# Fitting a helical minibinder to a DUF4468 domain

A surface that mixes carboxylates with aromatic rings and nonpolar patches poses an awkward chemical problem. A binder has to strip water from all of them and offer each a suitable partner in return. Our site, formed mostly by strands and loops on a DUF4468 domain-containing protein from Chitinophagaceae, was such a surface.

The target sequence: MKTIRNSFLLILLMPIIASAQTKQKAEKEFVAELNSILKNSKEQHWKYTGVMTIDSAFAINKEGVLSVTVRYTDDASVVKTRMEAPVKNIKSVAYDLYLILEYKTDEVTVYESEVNSNELKQVDKTNYFHIGAPLKEGEKQQGKLQELLDKLLKYYTD

The starting minibinder, 66 residues long: DRALRAFKYLFRSMVRDGIVDDADESAEIVARLVEEYGLDPHDVLQMLEGLYRVLAREARRRRARR

Folding the sequences together gives this model.
Amino acid sequence: MKTIRNSFLLILLMPIIASAQTKQKAEKEFVAELNSILKNSKEQHWKYTGVMTIDSAFAINKEGVLSVTVRYTDDASVVKTRMEAPVKNIKSVAYDLYLILEYKTDEVTVYESEVNSNELKQVDKTNYFHIGAPLKEGEKQQGKLQELLDKLLKYYTD
Amino acid sequence: DRALRAFKYLFRSMVRDGIVDDADESAEIVARLVEEYGLDPHDVLQMLEGLYRVLAREARRRRARR
């Protein structure tokens, strides 16, 4: 009977542990696809906007906030842009030349630096989180990212 | 139409920054020009995005000095 008591405790803990590991995997896959889209878009279409480099790739923090930071360099001018938004409130993935994480309300916070400054200041709140630059034929990426989002959002019940 | 929707999003941002008065009208003009001149809408969108970034920074600078 002593062995049954210890095994019962382990059985009760396993669903909690497995759920946490599965959530981490779903987050990793979603973030990896976002970063793939960011890199691909960066390589296709930056002839007018300056060179984009990735300062901080897409990541989800402990509070469930998705973030990314890029910089644009044009001759002598460098500007940094950062976007932050909660993962749990993403409504859908859209493709309108950009790949977009669409929100129902203005939950995407946009920060920008002054020219040649490292200080980021909030400049906007919007309901569209544009992923990188416009992409040609982004329907495949839209479908894949939507599937990964649906898997991830199952762990954000309510 | 995806291109028209993308132009509308960009021009709505310009309205919020005080750069443009009417997002739908501006987007429709650009979409018509893209069609009339056979332009690549991806190239046009990138050019407008580049222009917007410059104009938005300038508009924010003017507001910050006030």

The binder's first helix lay by the target's Asp96, Leu97 and Tyr128, while its third ran from around the target's Pro134 to Glu112. Each round edited the parent sequence, meaning the best design so far. All structures and binding effects here were predicted by a model, not measured, and are presumably reasonable guesses.

## 1. Gln46 to Val

Changing the binder's Gln46 to Val, in the third helix, was predicted to stabilize the complex. The glutamine had rested against the target's His45 and Pro134; valine kept both and also touched the target's Trp46 and Thr49. A compact nonpolar group probably suited this ring-lined patch better than an amide, which is costly to dehydrate. Val46 was carried forward.

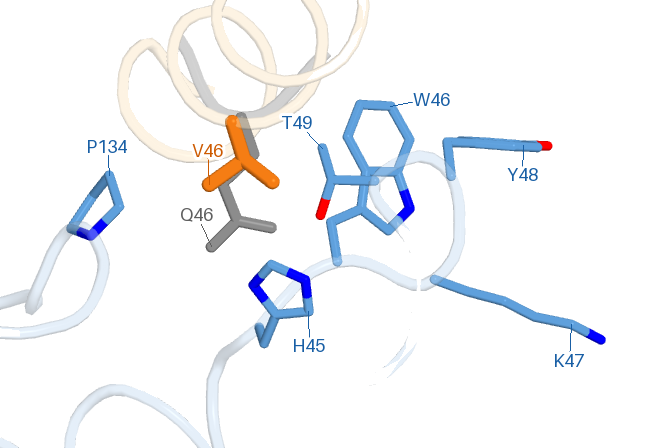
Gln46 to Val near the target's His45, Trp46, Thr49 and Pro134, with the old side chain in gray, the new one in orange and target residues in blue. Only one of the repeated predictions is pictured each time, with dashes for its possible hydrogen bonds; some don't hold up in repeat predictions, and the text doesn't count them.

## 2. Arg5 to Tyr and Arg53 to Ser

Together, Arg5 to Tyr and Arg53 to Ser were predicted to destabilize the complex severely. In the parent, Arg5 on the first helix formed a salt bridge with the target's Asp96, and Arg53 on the third lay against the target's Tyr72. The variant could not be placed reliably, so the loss could not be traced to either edit.

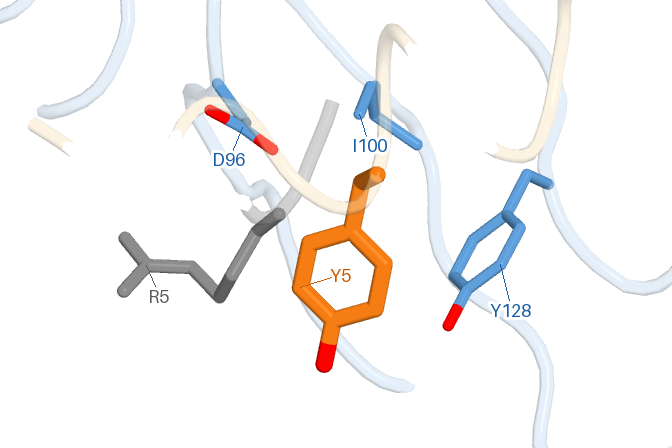
Arg5 to Tyr, with the target's Asp96, Ile100 and Tyr128.

## 3. Tyr9 to Arg and Arg60 to Lys

Tyr9 to Arg, paired with Arg60 to Lys, was predicted to stabilize the complex. In the first helix, Arg9 gave up the tyrosine's hydrogen bond to the target's Thr126 but stayed against Tyr128 and His130, adding a salt bridge to Asp96 and hydrogen bonds to His130 and the Asp96 backbone.

In the third helix, Lys60 preserved the salt bridge to the target's Glu112, traded Val123 for Val79 and Val115, and bonded to the Ser113 backbone. The pose also shifted, and the binder's Arg16 gained a salt bridge to Glu112. Both edits entered the parent sequence, sharing the credit.

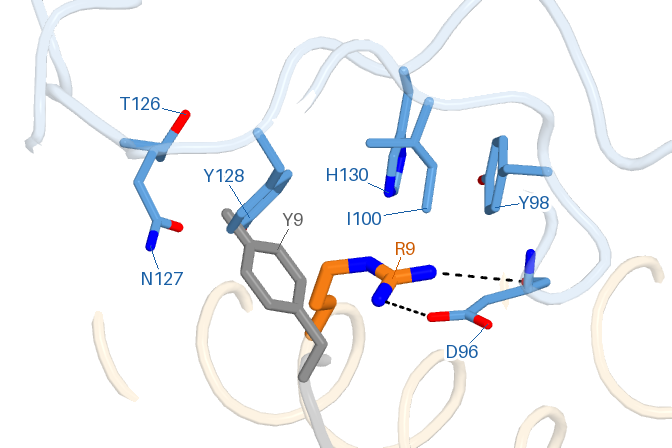
Tyr9 to Arg, with the target's Asp96, Thr126, Tyr128 and His130.

## 4. Arg5 to Lys and Arg53 to Glu

A large destabilization was predicted for Arg5 to Lys with Arg53 to Glu. Lysine retained the charge that had paired with the target's Asp96, whereas glutamate reversed the charge that had faced the target's Tyr72. With no trustworthy pose, the cause remained open. The parent stayed.

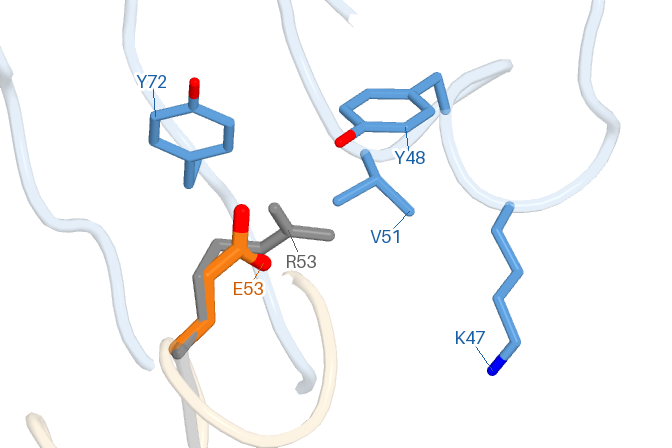
Arg53 to Glu, laid onto the earlier design's pose, with the target's Lys47, Tyr48 and Tyr72.

## 5. Arg9 to Tyr and Arg53 to Leu

Returning Arg9 to Tyr while changing Arg53 to Leu was predicted to destabilize the complex. Tyrosine hydrogen-bonded to the target's Asp96 and touched Ile100, Tyr128 and His130, but could not supply the salt bridge. Leucine still met the target's Tyr72 and added Thr49, while the binder's Glu49 lost its hydrogen bond to the target's Tyr98. The extra nonpolar contact apparently did not repay the polar losses, and neither edit was kept.

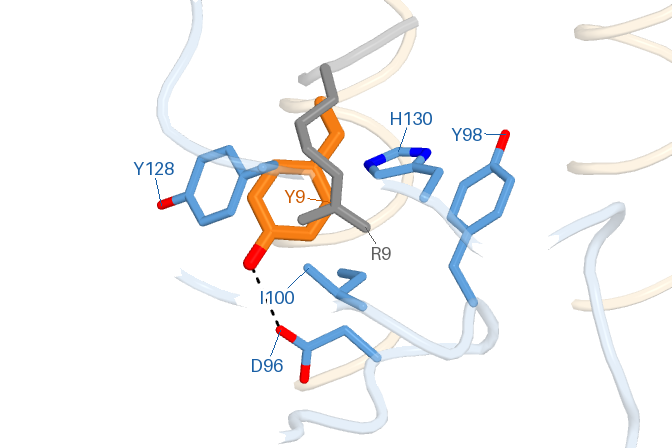
Arg9 to Tyr, with the target's Asp96, Ile100, Tyr128 and His130.

## 6. Arg9 to Phe and Val46 to Ala

The combination of Arg9 to Phe and Val46 to Ala was also predicted to be destabilizing. Phenylalanine lay against the target's Tyr128 and His130 but offered Asp96 nothing. Valine had by now been nestled among the target's His45, Tyr48 and Pro134, and alanine reached only His45. Either loss could have mattered, and the parent stood.

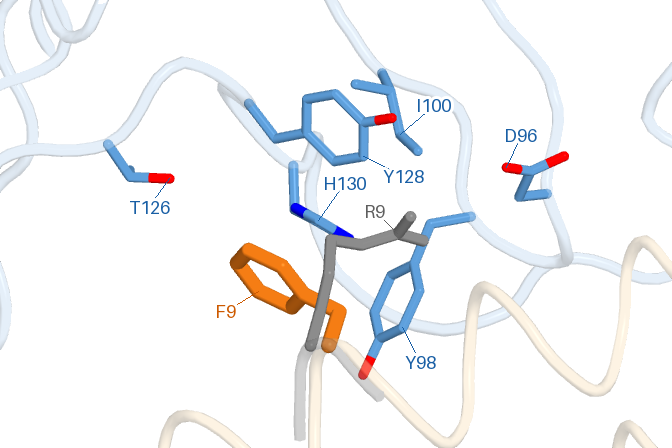
Arg9 to Phe, with the target's Asp96, Tyr128 and His130.

## 7. Arg9 to Lys

On its own, Arg9 to Lys was predicted to destabilize the complex strongly. Lysine retained the salt bridge to the target's Asp96 and the contact with Tyr128, but lost His130 and the Asp96 backbone bond. Charge alone therefore seemed insufficient: arginine's broad, flat guanidinium can donate hydrogen bonds in several directions while lying against a ring. Arg9 remained.

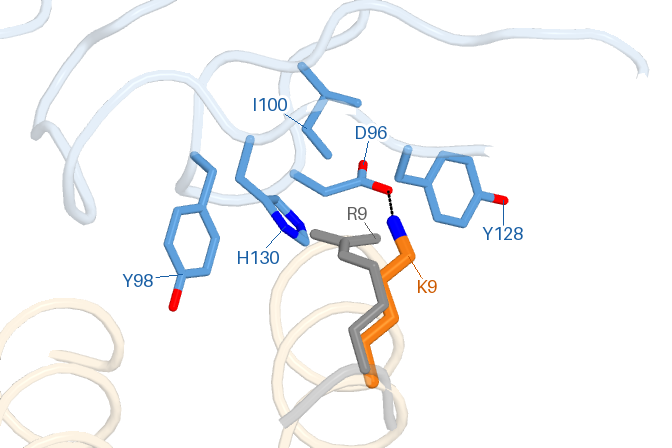
Arg9 to Lys, with the target's Asp96, Tyr128 and His130.

## 8. His42 to Tyr and Arg57 to Ala

His42 to Tyr and Arg57 to Ala, both in the third helix, were together predicted to stabilize the complex. Histidine had sat along the target's Pro134, Leu135 and Lys136, bonding to the backbone of the latter two. Tyrosine surrendered those bonds but still covered the loop, while reaching the target's His45 and hydrogen-bonding to Gln44.

Alanine dropped the arginine's salt bridge to the target's Asp74 and only grazed Val79 and Val115. Elsewhere, the binder's Arg9 lost its backbone bond to the target's Asp96. The larger ring may have outweighed these losses, although neither edit was tested alone. Both joined the parent sequence.

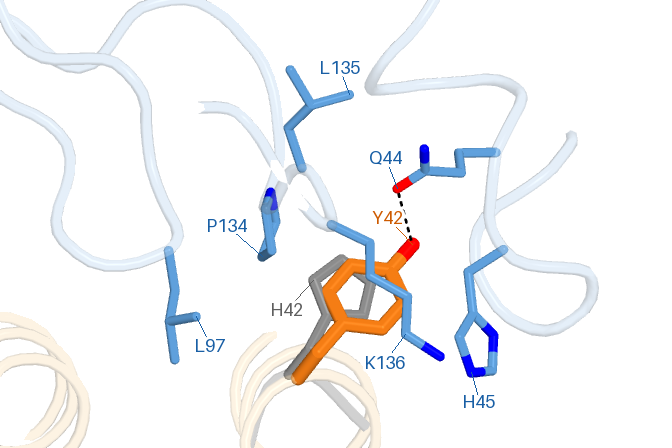
His42 to Tyr, with the target's Gln44, His45, Pro134, Leu135 and Lys136.

## 9. Arg2 to Lys and Leu45 to Lys

With Arg2 to Lys and Leu45 to Lys, the predicted destabilization was severe, and no dependable pose emerged. Arg2, at the start of the first helix, had bonded to the target's Tyr95 backbone and paired with Glu139. The binder's Leu45 had nestled against the target's Leu97, Tyr98 and Pro134. Burying a charge there would plausibly be costly, but the arginine's loss could also have contributed. Both edits were dropped.

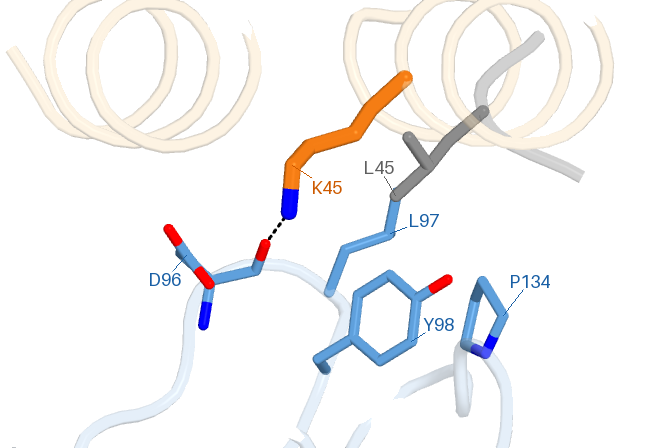
Leu45 to Lys, with the target's Leu97, Tyr98 and Pro134.

## 10. Val46 to Arg and Arg53 to Tyr

Val46 to Arg alongside Arg53 to Tyr was predicted to destabilize the complex greatly. Arg46 kept the target's Pro134 and found Trp46 and the Gln44 backbone, but left His45 and Tyr48. Tyr53, like the arginine before it, touched and hydrogen-bonded to the target's Tyr72. Suspicion thus fell more on the long, charged side chain in valine's niche, without proof. The parent was retained.

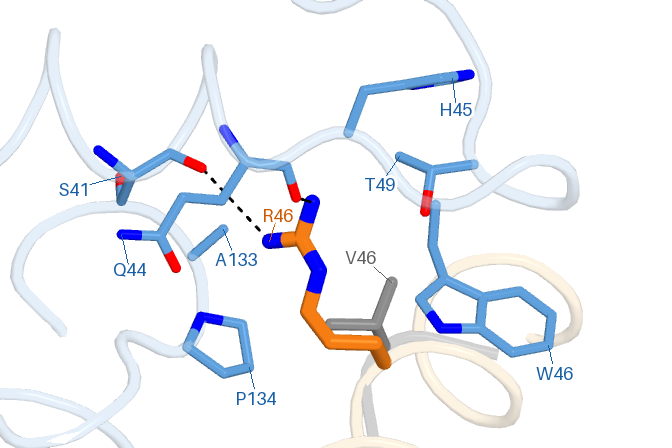
Val46 to Arg, with the target's Gln44, His45, Trp46 and Pro134.

## 11. Arg5 to Val and Lys60 to Arg

Making Arg5 to Val and Lys60 to Arg together was predicted to be strongly destabilizing. Valine touched the target's Asp96 without balancing its charge. Arg60 still paired with the target's Glu112, but lay against Glu114, abandoning Val79, Val115 and the Ser113 backbone. Each edit sacrificed something plausibly useful, and neither was adopted.

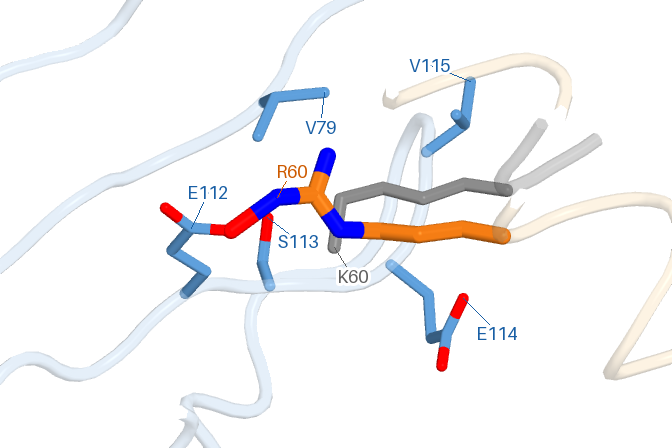
Lys60 to Arg, with the target's Val79, Glu112, Ser113, Glu114 and Val115.

## 12. Tyr42 to Phe and Glu49 to Pro

For Tyr42 to Phe with Glu49 to Pro, the prediction was a sharply destabilized complex of uncertain geometry. Phenylalanine lacked the hydroxyl for bonding to the target's Gln44. Proline removed the carboxylate that had bonded to the target's Tyr98 and, having no backbone amide hydrogen, may have disrupted the third helix. The parent was unchanged.

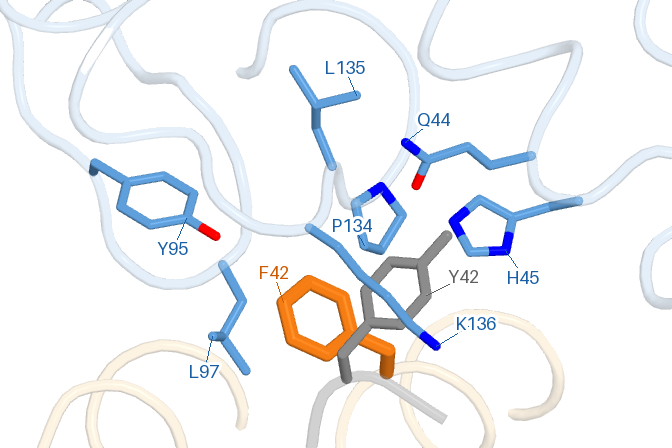
Tyr42 to Phe, with the target's Gln44, His45, Pro134 and Lys136.

## 13. Glu49 to Asp and Lys60 to Arg

Glu49 to Asp, combined with Lys60 to Arg, was predicted to destabilize the complex. Aspartate preserved the hydrogen bond to the target's Tyr98 and added one to Tyr48, so its contacts suggested no obvious penalty. Arg60 again kept the target's Glu112 but lost Val79, Val115 and Ser113. This hinted that the slimmer lysine fitted better, though the effect was not isolated. Neither edit stayed.

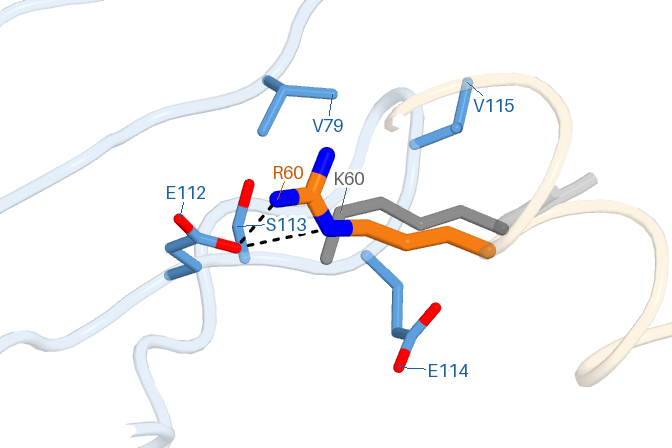
Lys60 to Arg, beside the target's Val79, Glu112, Glu114 and Val115.

## 14. Arg9 to Thr and Asp40 to Trp

Arg9 to Thr and Asp40 to Trp were jointly predicted to destabilize the complex by a wide margin. The short threonine touched only the target's His130, leaving Asp96 and Tyr128. In the loop before the third helix, Asp40 had paired with the target's Lys136, whereas tryptophan found no consistent partner. Losing salt bridges on separate parts of the site probably explained the result, and the parent stood.

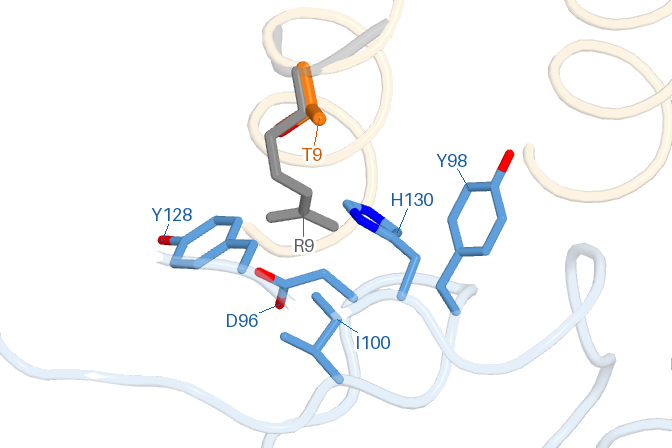
Arg9 to Thr, with the target's Asp96, Tyr128 and His130.

## 15. Arg16 to Tyr and Val46 to Met

Substantial destabilization was predicted for Arg16 to Tyr together with Val46 to Met. From the first helix, Arg16 had bridged the target's Glu112 and Asp124; tyrosine managed only a hydrogen bond to the Val123 backbone. Methionine kept the target's His45 and Pro134 but missed Tyr48. The unanswered carboxylates seemed the likelier cause, though a poorer fit at position 46 may have contributed. Both edits were set aside.

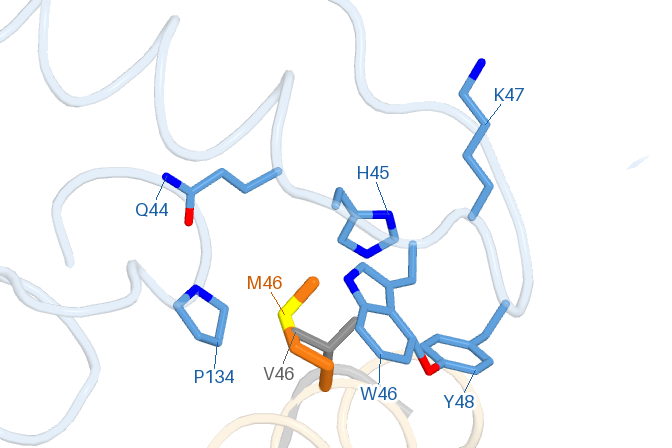
Val46 to Met, with the target's His45, Tyr48 and Pro134.

## 16. Asp43 to Glu

Lengthening Asp43 to Glu, early in the third helix, was predicted to leave the complex about as stable as before. Aspartate had hydrogen-bonded to the target's His45, while glutamate merely brushed Lys136. That bond apparently contributed little, and the parent kept Asp43.

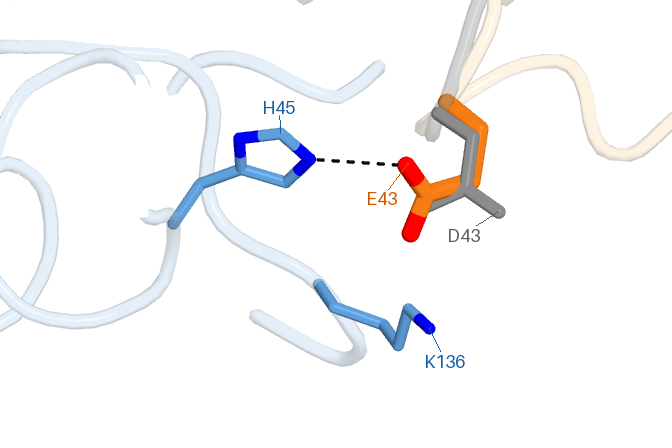
Asp43 to Glu, with the target's His45 and Lys136.

## What this target wanted from a binder

The best design came from round 8 and carried Tyr9 to Arg, His42 to Tyr, Gln46 to Val, Arg57 to Ala and Arg60 to Lys. It was predicted to form a far more stable complex than the starting design, with a confidently modelled interface.

Its sequence: DRALRAFKRLFRSMVRDGIVDDADESAEIVARLVEEYGLDPYDVLVMLEGLYRVLAAEAKRRRARR

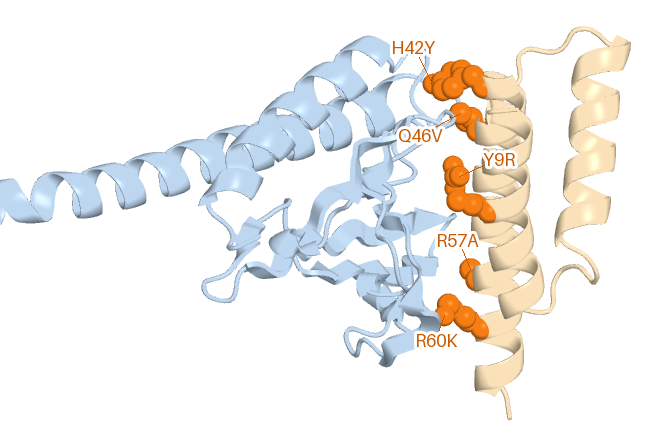
The whole final complex, with the target in pale blue, the binder in pale orange and side chains that differ from the start as orange spheres.

Along the first helix, the predictions favored arginines facing the target's acids: Arg2 at Glu139, Arg5 and Arg9 at Asp96, and Arg16 at Glu112 and Asp124. The evidence was clearest for Arg9, which also engaged the target's Tyr128 and His130 and which even lysine could not replace.

Along the third helix, they favored Tyr42, Leu45 and the compact Val46 around the target's Pro134, with Glu49 bonding to the target's Tyr98 and Arg53 against its Tyr72. At either end, the binder's Asp40 met the target's Lys136, and Lys60 met its Glu112 and nearby valines. Most of these preferences rested on paired edits and were correspondingly tentative. Position 43 accepted either acid, and position 57 could do without its salt bridge.

The predictions argued against removing the first helix's arginines, putting charges into the nonpolar patch at binder positions 45 and 46, placing proline within the third helix, or assuming that lysine and arginine were interchangeable.